# Reading the interface between a minibinder and ribosomal protein uS17

The target is uS17 from Flavobacteriales, a protein of the small ribosomal subunit. The sequence used here may represent one domain of it.

Target sequence: MSTRVLRKERIGIVSSNKMNKSVVISEVRKVKHPVYGKFVLKTKKYIAHDEKDECNEGDTVKIMETKPISKTKRWRIIEIIERAK

The site lies almost entirely on the target's β-strands. Facing it is a 66-residue minibinder that makes contact through two helices.

Starting binder: GMSPREREELRGLVAFSKLFVRILRRIAEIKAEEGPSAKNLREIRDNLRTANEIEAVIKELERMLQ

The predicted pose of the binder on its target:
Amino acid sequence: MSTRVLRKERIGIVSSNKMNKSVVISEVRKVKHPVYGKFVLKTKKYIAHDEKDECNEGDTVKIMETKPISKTKRWRIIEIIERAK
Amino acid sequence: GMSPREREELRGLVAFSKLFVRILRRIAEIKAEEGPSAKNLREIRDNLRTANEIEAVIKELERMLQ
Repeated sequence: MSTRVLRKERIGIVSSNKMNKSVVISEVRKVKHPVYGKFVLKTKKYIAHDEKDECNEGDTVKIMETKPISKTKRWRIIEIIERAK
Repeated sequence: GMSPREREELRGLVAFSKLFVRILRRIAEIKAEEGPSAKNLREIRDNLRTANEIEAVIKELERMLQ
């Protein structure tokens, strides 16, 4: 086990694949509304590197935090769990 | 009330959240098919609980759209 490499993993849905070897991954989180005071939903987006450029919109994927590939890409695709139908 | 733009954004959020709930439940099904390891049982429980929590909020949001 290496404590200097703490790699967070996320599961989400590919919501855009129009960039070269980059995909946008979306997840939903339950959050407490700061004014309303009740729980609401928020979409959180991640930009992930797709080296093989094989993810499609709607695919369920797992991403992992990694060394920066660019200033805006700190995640990469590590698994396509299920393809969109 | 909400503006037309705000209503459309909320409809989009609800639609996407419903998809995400289906995915969490699907992952739980996949883990159940792999077998009843302690890790898989924990993942099944966590995904189903999260799906149910999100679904409850979806229903509240849908009332706002009526």

Binder helix 1 lies across target I11, I13, V28 and their neighbours and reaches target E82, while helix 2 meets target V28, K30 and the stretch from F39 to L41. All structures and binding changes here are computed by a model, not measured.

Each design makes one or two replacements in the template, meaning the best binder up to that point, and is compared with it. Replacements always refer to binder residues.

## Helix 1 and the neighbouring part of helix 2

Q: What does R26P, in helix 1, do to the starting binder?

A: The design is predicted to bind more weakly. Binder R26 forms a salt bridge with target E82, whereas proline keeps no lasting contact. Proline also lacks the backbone NH that a helix uses for hydrogen bonding, so the cost may be partly structural. New contacts from binder F20 to target I11 and binder E43 to target K62 evidently do not compensate.

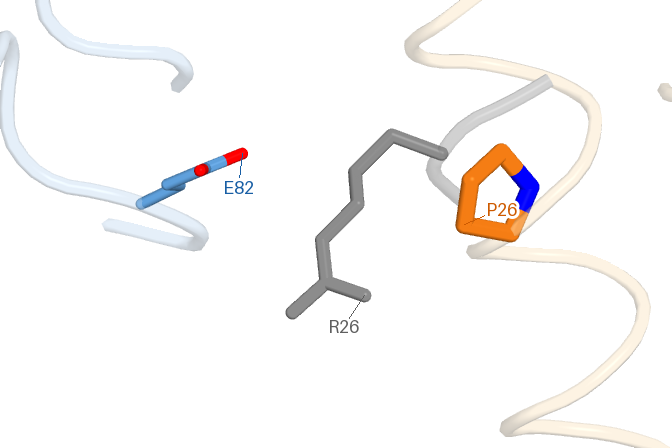
R26P is shown with target E82, with the old side chain in gray, the new one in orange and the target in blue. These views use one predicted model apiece and draw its polar contacts as dashes; the discussion ignores those that don't recur across predictions.

Q: How does the binder fare with F20L, in the middle of helix 1?

A: It is predicted to bind far more weakly. Binder F20 rests against target E27 and V28, and with leucine there the model cannot place the binder reliably. Leucine is also hydrophobic, which suggests that the size or flat shape of the ring matters.

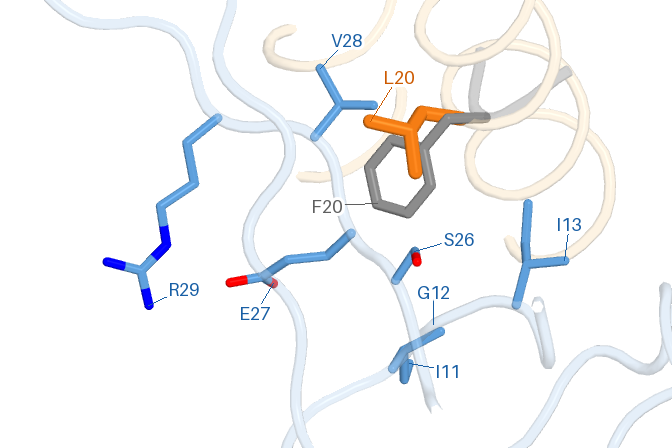
F20L is laid onto the template's pose near target I11, I13, E27 and V28.

Q: What follows from combining I30F in helix 1 with E53K in helix 2?

A: The pair is predicted to be very harmful. In the template, I30 only grazes target I81, and E53 forms a salt bridge with target K30. The new design has no dependable binding position. Lysine could repel target K30 and phenylalanine could crowd its surroundings, but the two effects cannot be separated.

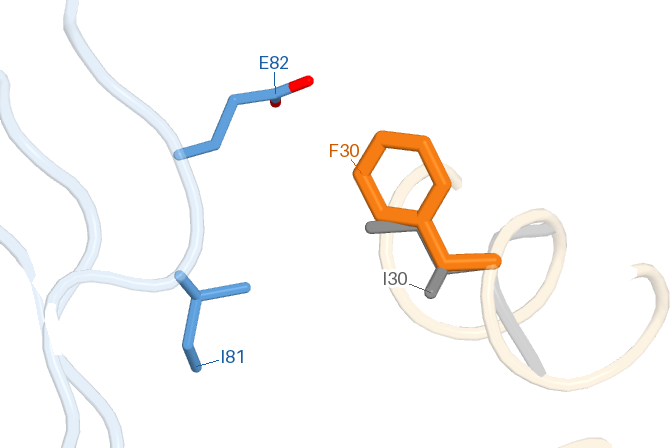
I30F is overlaid on the template's pose beside target I81 and E82.

Q: What is the effect of F16N in helix 1?

A: Predicted binding is much weaker. Binder F16 covers target I13, S26 and V28, and with asparagine the model finds no convincing complex. A small polar amide is probably a poor substitute for a ring lying on this largely nonpolar patch.

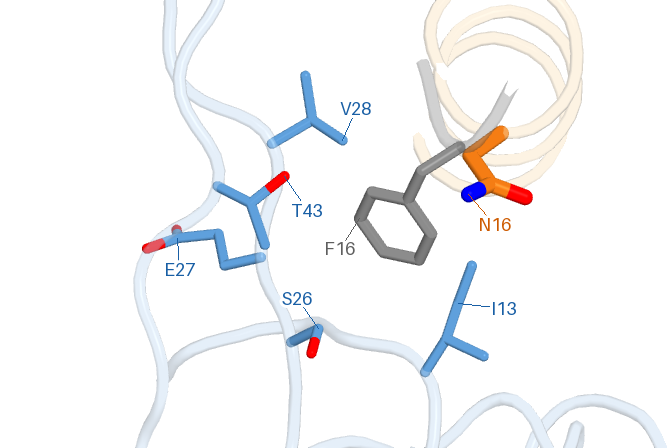
F16N appears with target I13, S26, E27, V28 and T43.

Q: What happens at the next position with S17W?

A: This design is predicted to bind far more weakly. The small binder S17 sits against target V28, and tryptophan leaves the binder's placement uncertain. The likely reason is that so large a ring does not fit between helix and strand.

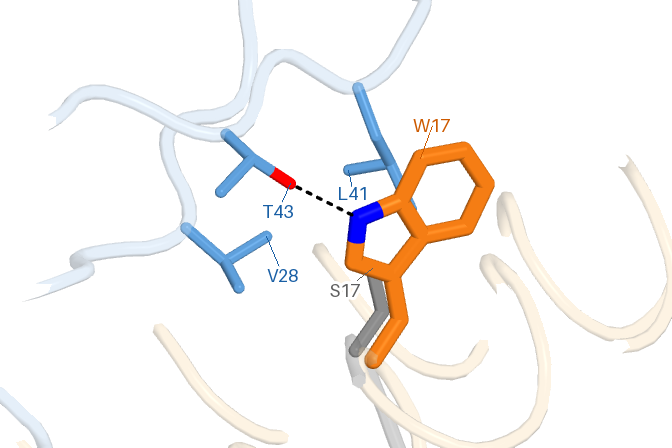
S17W is drawn with target V28, L41 and T43.

Q: How does I27V, further along helix 1, compare with the template?

A: It is predicted to bind far more tightly and becomes the template. Binder I27 contacts target I11, while valine reaches both I11 and I81. Binder L24 now also meets target I11, and binder I30 settles against target I81 and E82. Removing a single carbon may let this part of the helix sit closer to the strands.

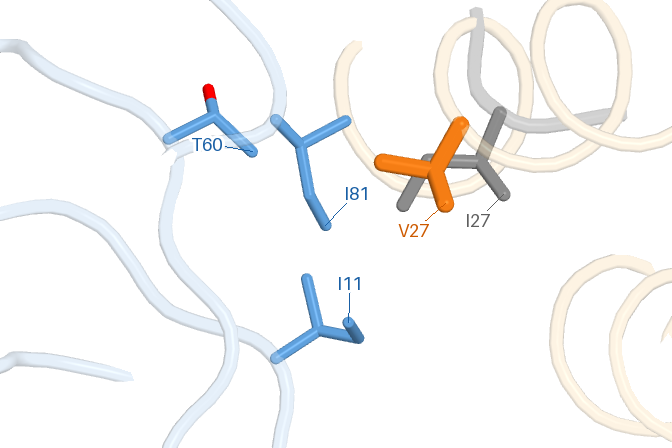
I27V is shown among target I11, T60 and I81.

Q: With V27 in place, what does F20Y do?

A: It is predicted to be harmless, with no clear gain, so the template keeps F20. Tyrosine preserves the contacts with target E27 and V28, touches target I11 and forms a hydrogen bond to its backbone. The cost of taking the hydroxyl out of water may offset that bond.

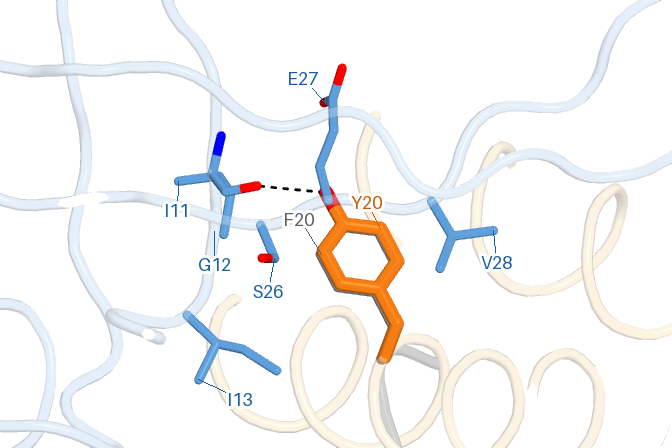
F20Y appears with target I11 to I13 and S26 to V28.

## Helix 2 and the strand around target L41

Q: What comes of V57W in helix 2?

A: The replacement is predicted to be very harmful. Binder V57 nestles among target K30, F39, V40 and L41, and with tryptophan the model settles on no reliable arrangement. A space that suits valine is probably too tight for an indole ring.

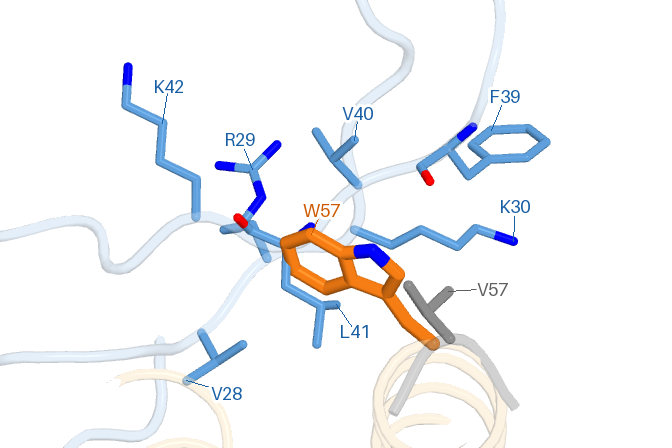
V57W is laid onto the template's pose near target K30, F39, V40 and L41.

Q: One helical turn further on, what is the result of L61H?

A: The design is predicted to bind more tightly, and H61 joins the template. Leucine touches only target L41. Histidine keeps that contact, adds target V40 and forms a hydrogen bond to the L41 backbone. An accessible strand backbone offers polar partners that leucine cannot use, which plausibly explains the gain.

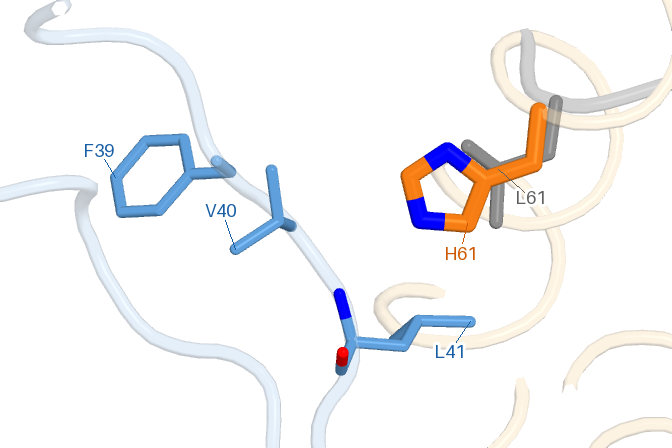
L61H is drawn beside target F39, V40 and L41.

## Both helices across the target's strands

Q: How does a design carrying F20T and V57I fare?

A: It is predicted to bind much more weakly. In this template F20 contacts target I11, E27 and V28, but threonine retains only V28. Binder L24 also loses target I11, and binder I30 loses target I81 and E82. Isoleucine at 57 keeps valine's partners, so the missing ring is the likelier cause, though neither replacement is tested alone.

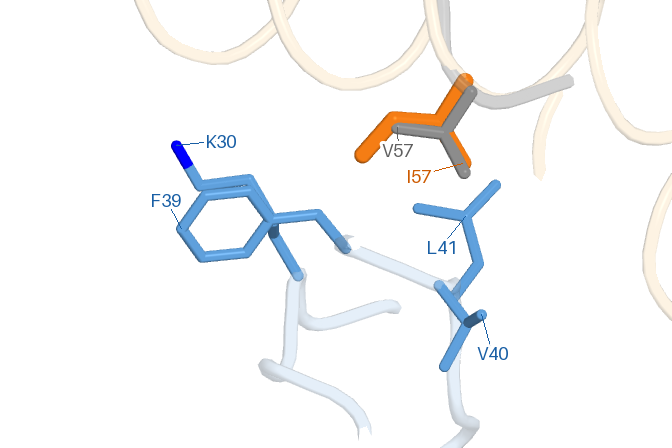
V57I is shown with target K30, F39, V40 and L41.

Q: What does F20Y do now that the template includes H61?

A: Predicted binding is about the same, and F20 stays. Both rings lie against target I11, E27 and V28, and tyrosine again adds a hydrogen bond to the I11 backbone. The shared aromatic ring seems to be what counts.

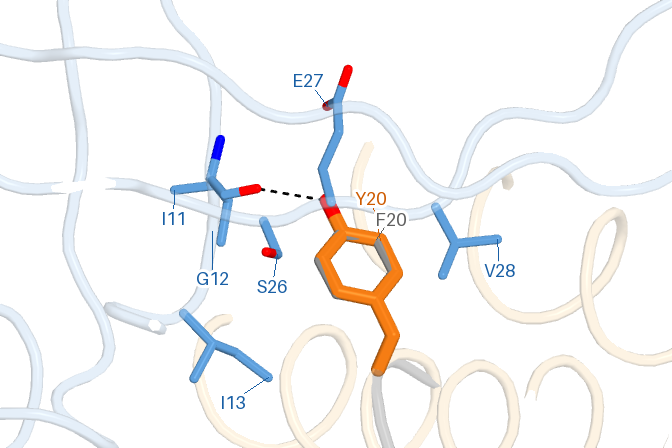
F20Y is seen near target I11, G12, I13, E27 and V28.

Q: What is the outcome of E43W together with I54V, both in helix 2?

A: The combination is predicted to be harmful. Binder E43 forms a salt bridge with target K62, although it also sits near the like charge of target E9. Tryptophan trades these for nonpolar contact with target I11 and K62. At 54, valine keeps target L41 but loses V28, and binder I30 loses target I81. Either the lost bridge or the thinner packing could be responsible.

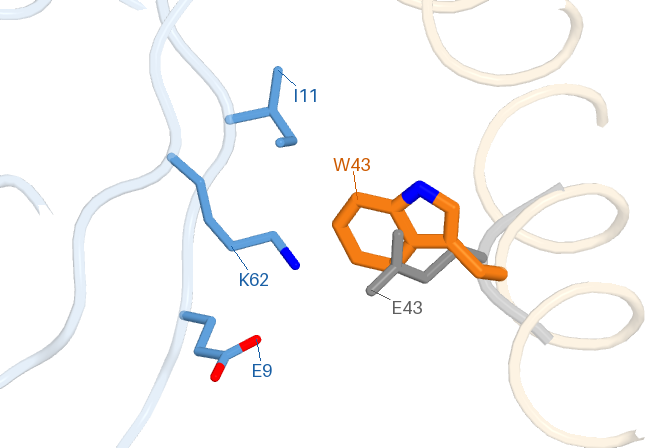
E43W appears with target E9, I11 and K62.

Q: How does N47W, in helix 2, affect the design?

A: It is predicted to be harmless but no better, and is not carried forward. Asparagine only brushes target I11, whereas tryptophan lies against target I11 and K62. There appears to be room for a large ring, but the contacts do not explain why it brings no gain.

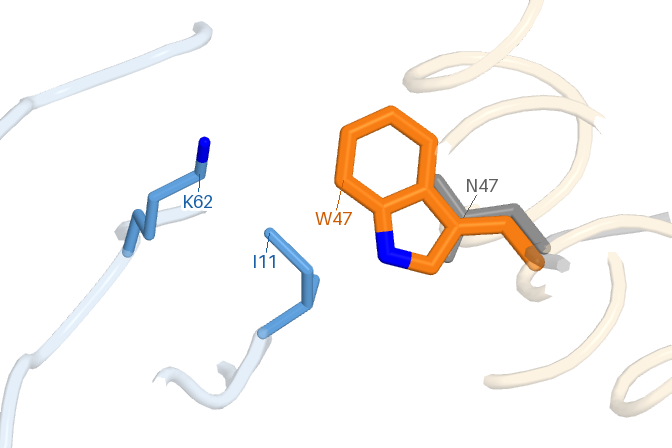
N47W is drawn next to target I11 and K62.

Q: What happens with V57Y in helix 2?

A: The design is predicted to bind far more weakly. Tyrosine still touches target K30, F39 and L41 but gives up valine's contact with V40. Together with V57W, this suggests that a bulky aromatic side chain keeps helix 2 from sitting well on the strand.

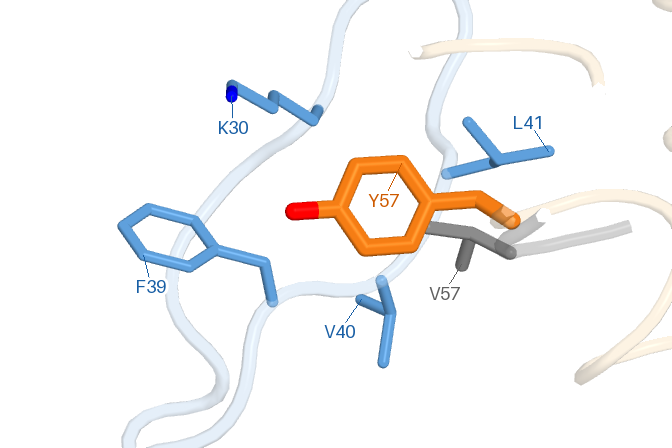
V57Y is shown among target K30, F39, V40 and L41.

Q: What do I23H in helix 1 and E53W in helix 2 do together?

A: They are predicted to be very harmful. Binder I23 contacts target I13 and T60, and histidine keeps I13 while forming a hydrogen bond to T60. Binder E53 hardly reaches target K30 in this template, whereas tryptophan leans on it. Binder F16 and F20 even gain target E27 and I13, respectively. These contacts do not account for the loss, and neither replacement can be singled out.

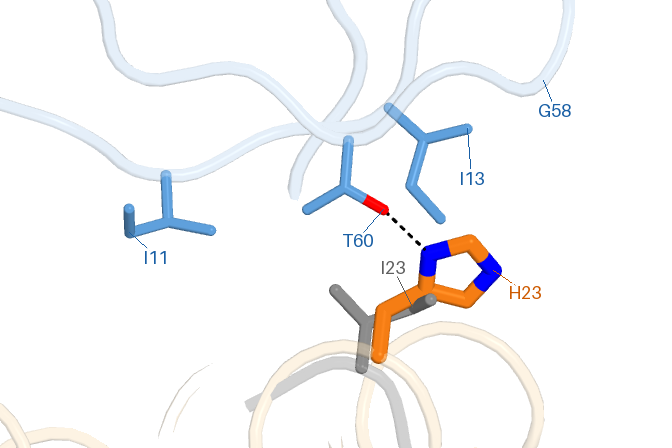
I23H appears with target I11, I13, G58 and T60.

Q: How does F20N paired with E53Q compare with the template?

A: Binding is predicted to be much weaker. Asparagine at 20 touches target V28 and bonds to its backbone, but loses the ring's contacts with target I11 and E27. As in the F20T design, binder L24 and I30 lose their target contacts. Glutamine at 53 makes fuller contact with target K30 than glutamate does, so suspicion falls mainly on position 20, without proof.

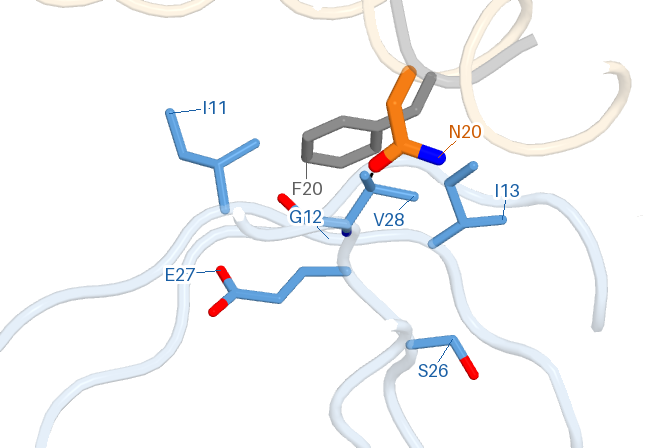
F20N is drawn with target I11 to I13 and S26 to V28.

## Helix 1 from target V28 to E82

Q: What results from I23R and K31R, both in helix 1?

A: The pair is predicted to be helpful, and both enter the template. Like isoleucine, R23 contacts target I13, and it adds hydrogen bonds to target T60 and the G58 backbone. R31 behaves like the lysine before it, bridging to target E79 near the positive target K62. Binder F20 gains target I13, and binder E43 is no longer close to target E9. Arginine's long stem and polar tip may suit position 23, where histidine does not bond to G58, but the credit belongs to the pair.

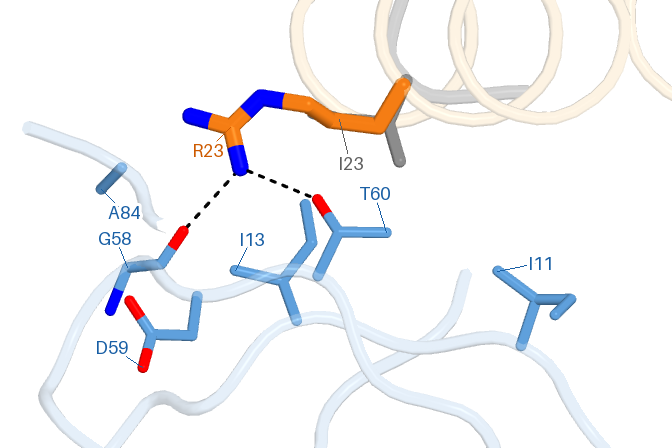
I23R is shown with target I11, I13, G58, D59, T60 and A84.

Q: What is the effect of S17I with I30H, both in helix 1?

A: The design is predicted to bind more weakly, so the template stands. Isoleucine at 17 adds target L41 to serine's contact with V28. Binder I30 rests on target E82, while histidine forms a hydrogen bond to it and touches target I81. However, binder L13 loses target L41, and binder H61 loses both target V40 and its bond to the L41 backbone. The larger residue at 17 may displace these neighbours, though I30H could contribute.

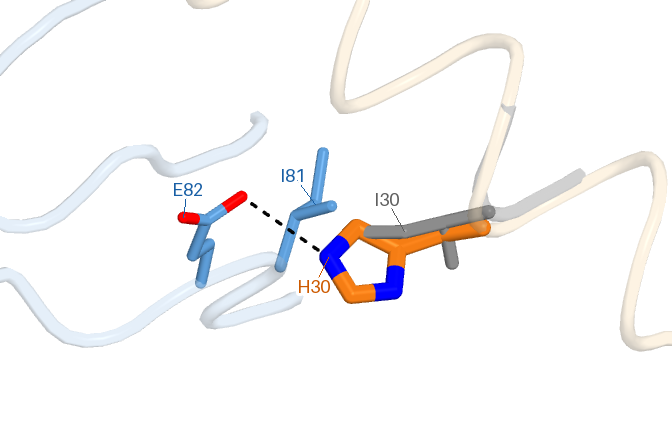
I30H appears beside target I81 and E82.

## The whole interface

The best design overall carries I23R, I27V, K31R and L61H, and is predicted to bind far more tightly than the starting binder.

Final binder: GMSPREREELRGLVAFSKLFVRRLRRVAEIRAEEGPSAKNLREIRDNLRTANEIEAVIKEHERMLQ

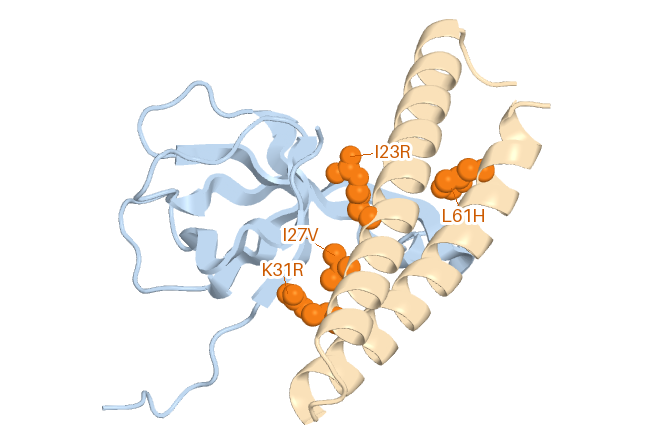
The final complex shows the target in pale blue and the binder in pale orange, with orange spheres marking side chains that differ from the start.

The predictions favor an aromatic centre, with binder F16 and F20 covering the patch around target I13 and V28. Tyrosine serves about equally well at 20. Around this centre they favor compact side chains: serine at 17, valine at 27 near target I81, and valine at 57 against target F39 to L41. Binder L13, L19, L24 and I54 complete the nonpolar face.

Toward the rim, the favored design uses polar side chains with specific partners. Binder H61 bonds to the backbone of target L41, and binder R26 pairs with target E82. Binder R23 and R31, supported only as a pair, reach target G58 and T60 and target E79, respectively.

The predictions argue against removing the rings at binder positions 16 and 20, placing large aromatics at 17 or 57, and putting proline at 26. Extra contacts alone do not ensure tighter predicted binding, so a replacement is best judged by how both helices sit on the target with it in place.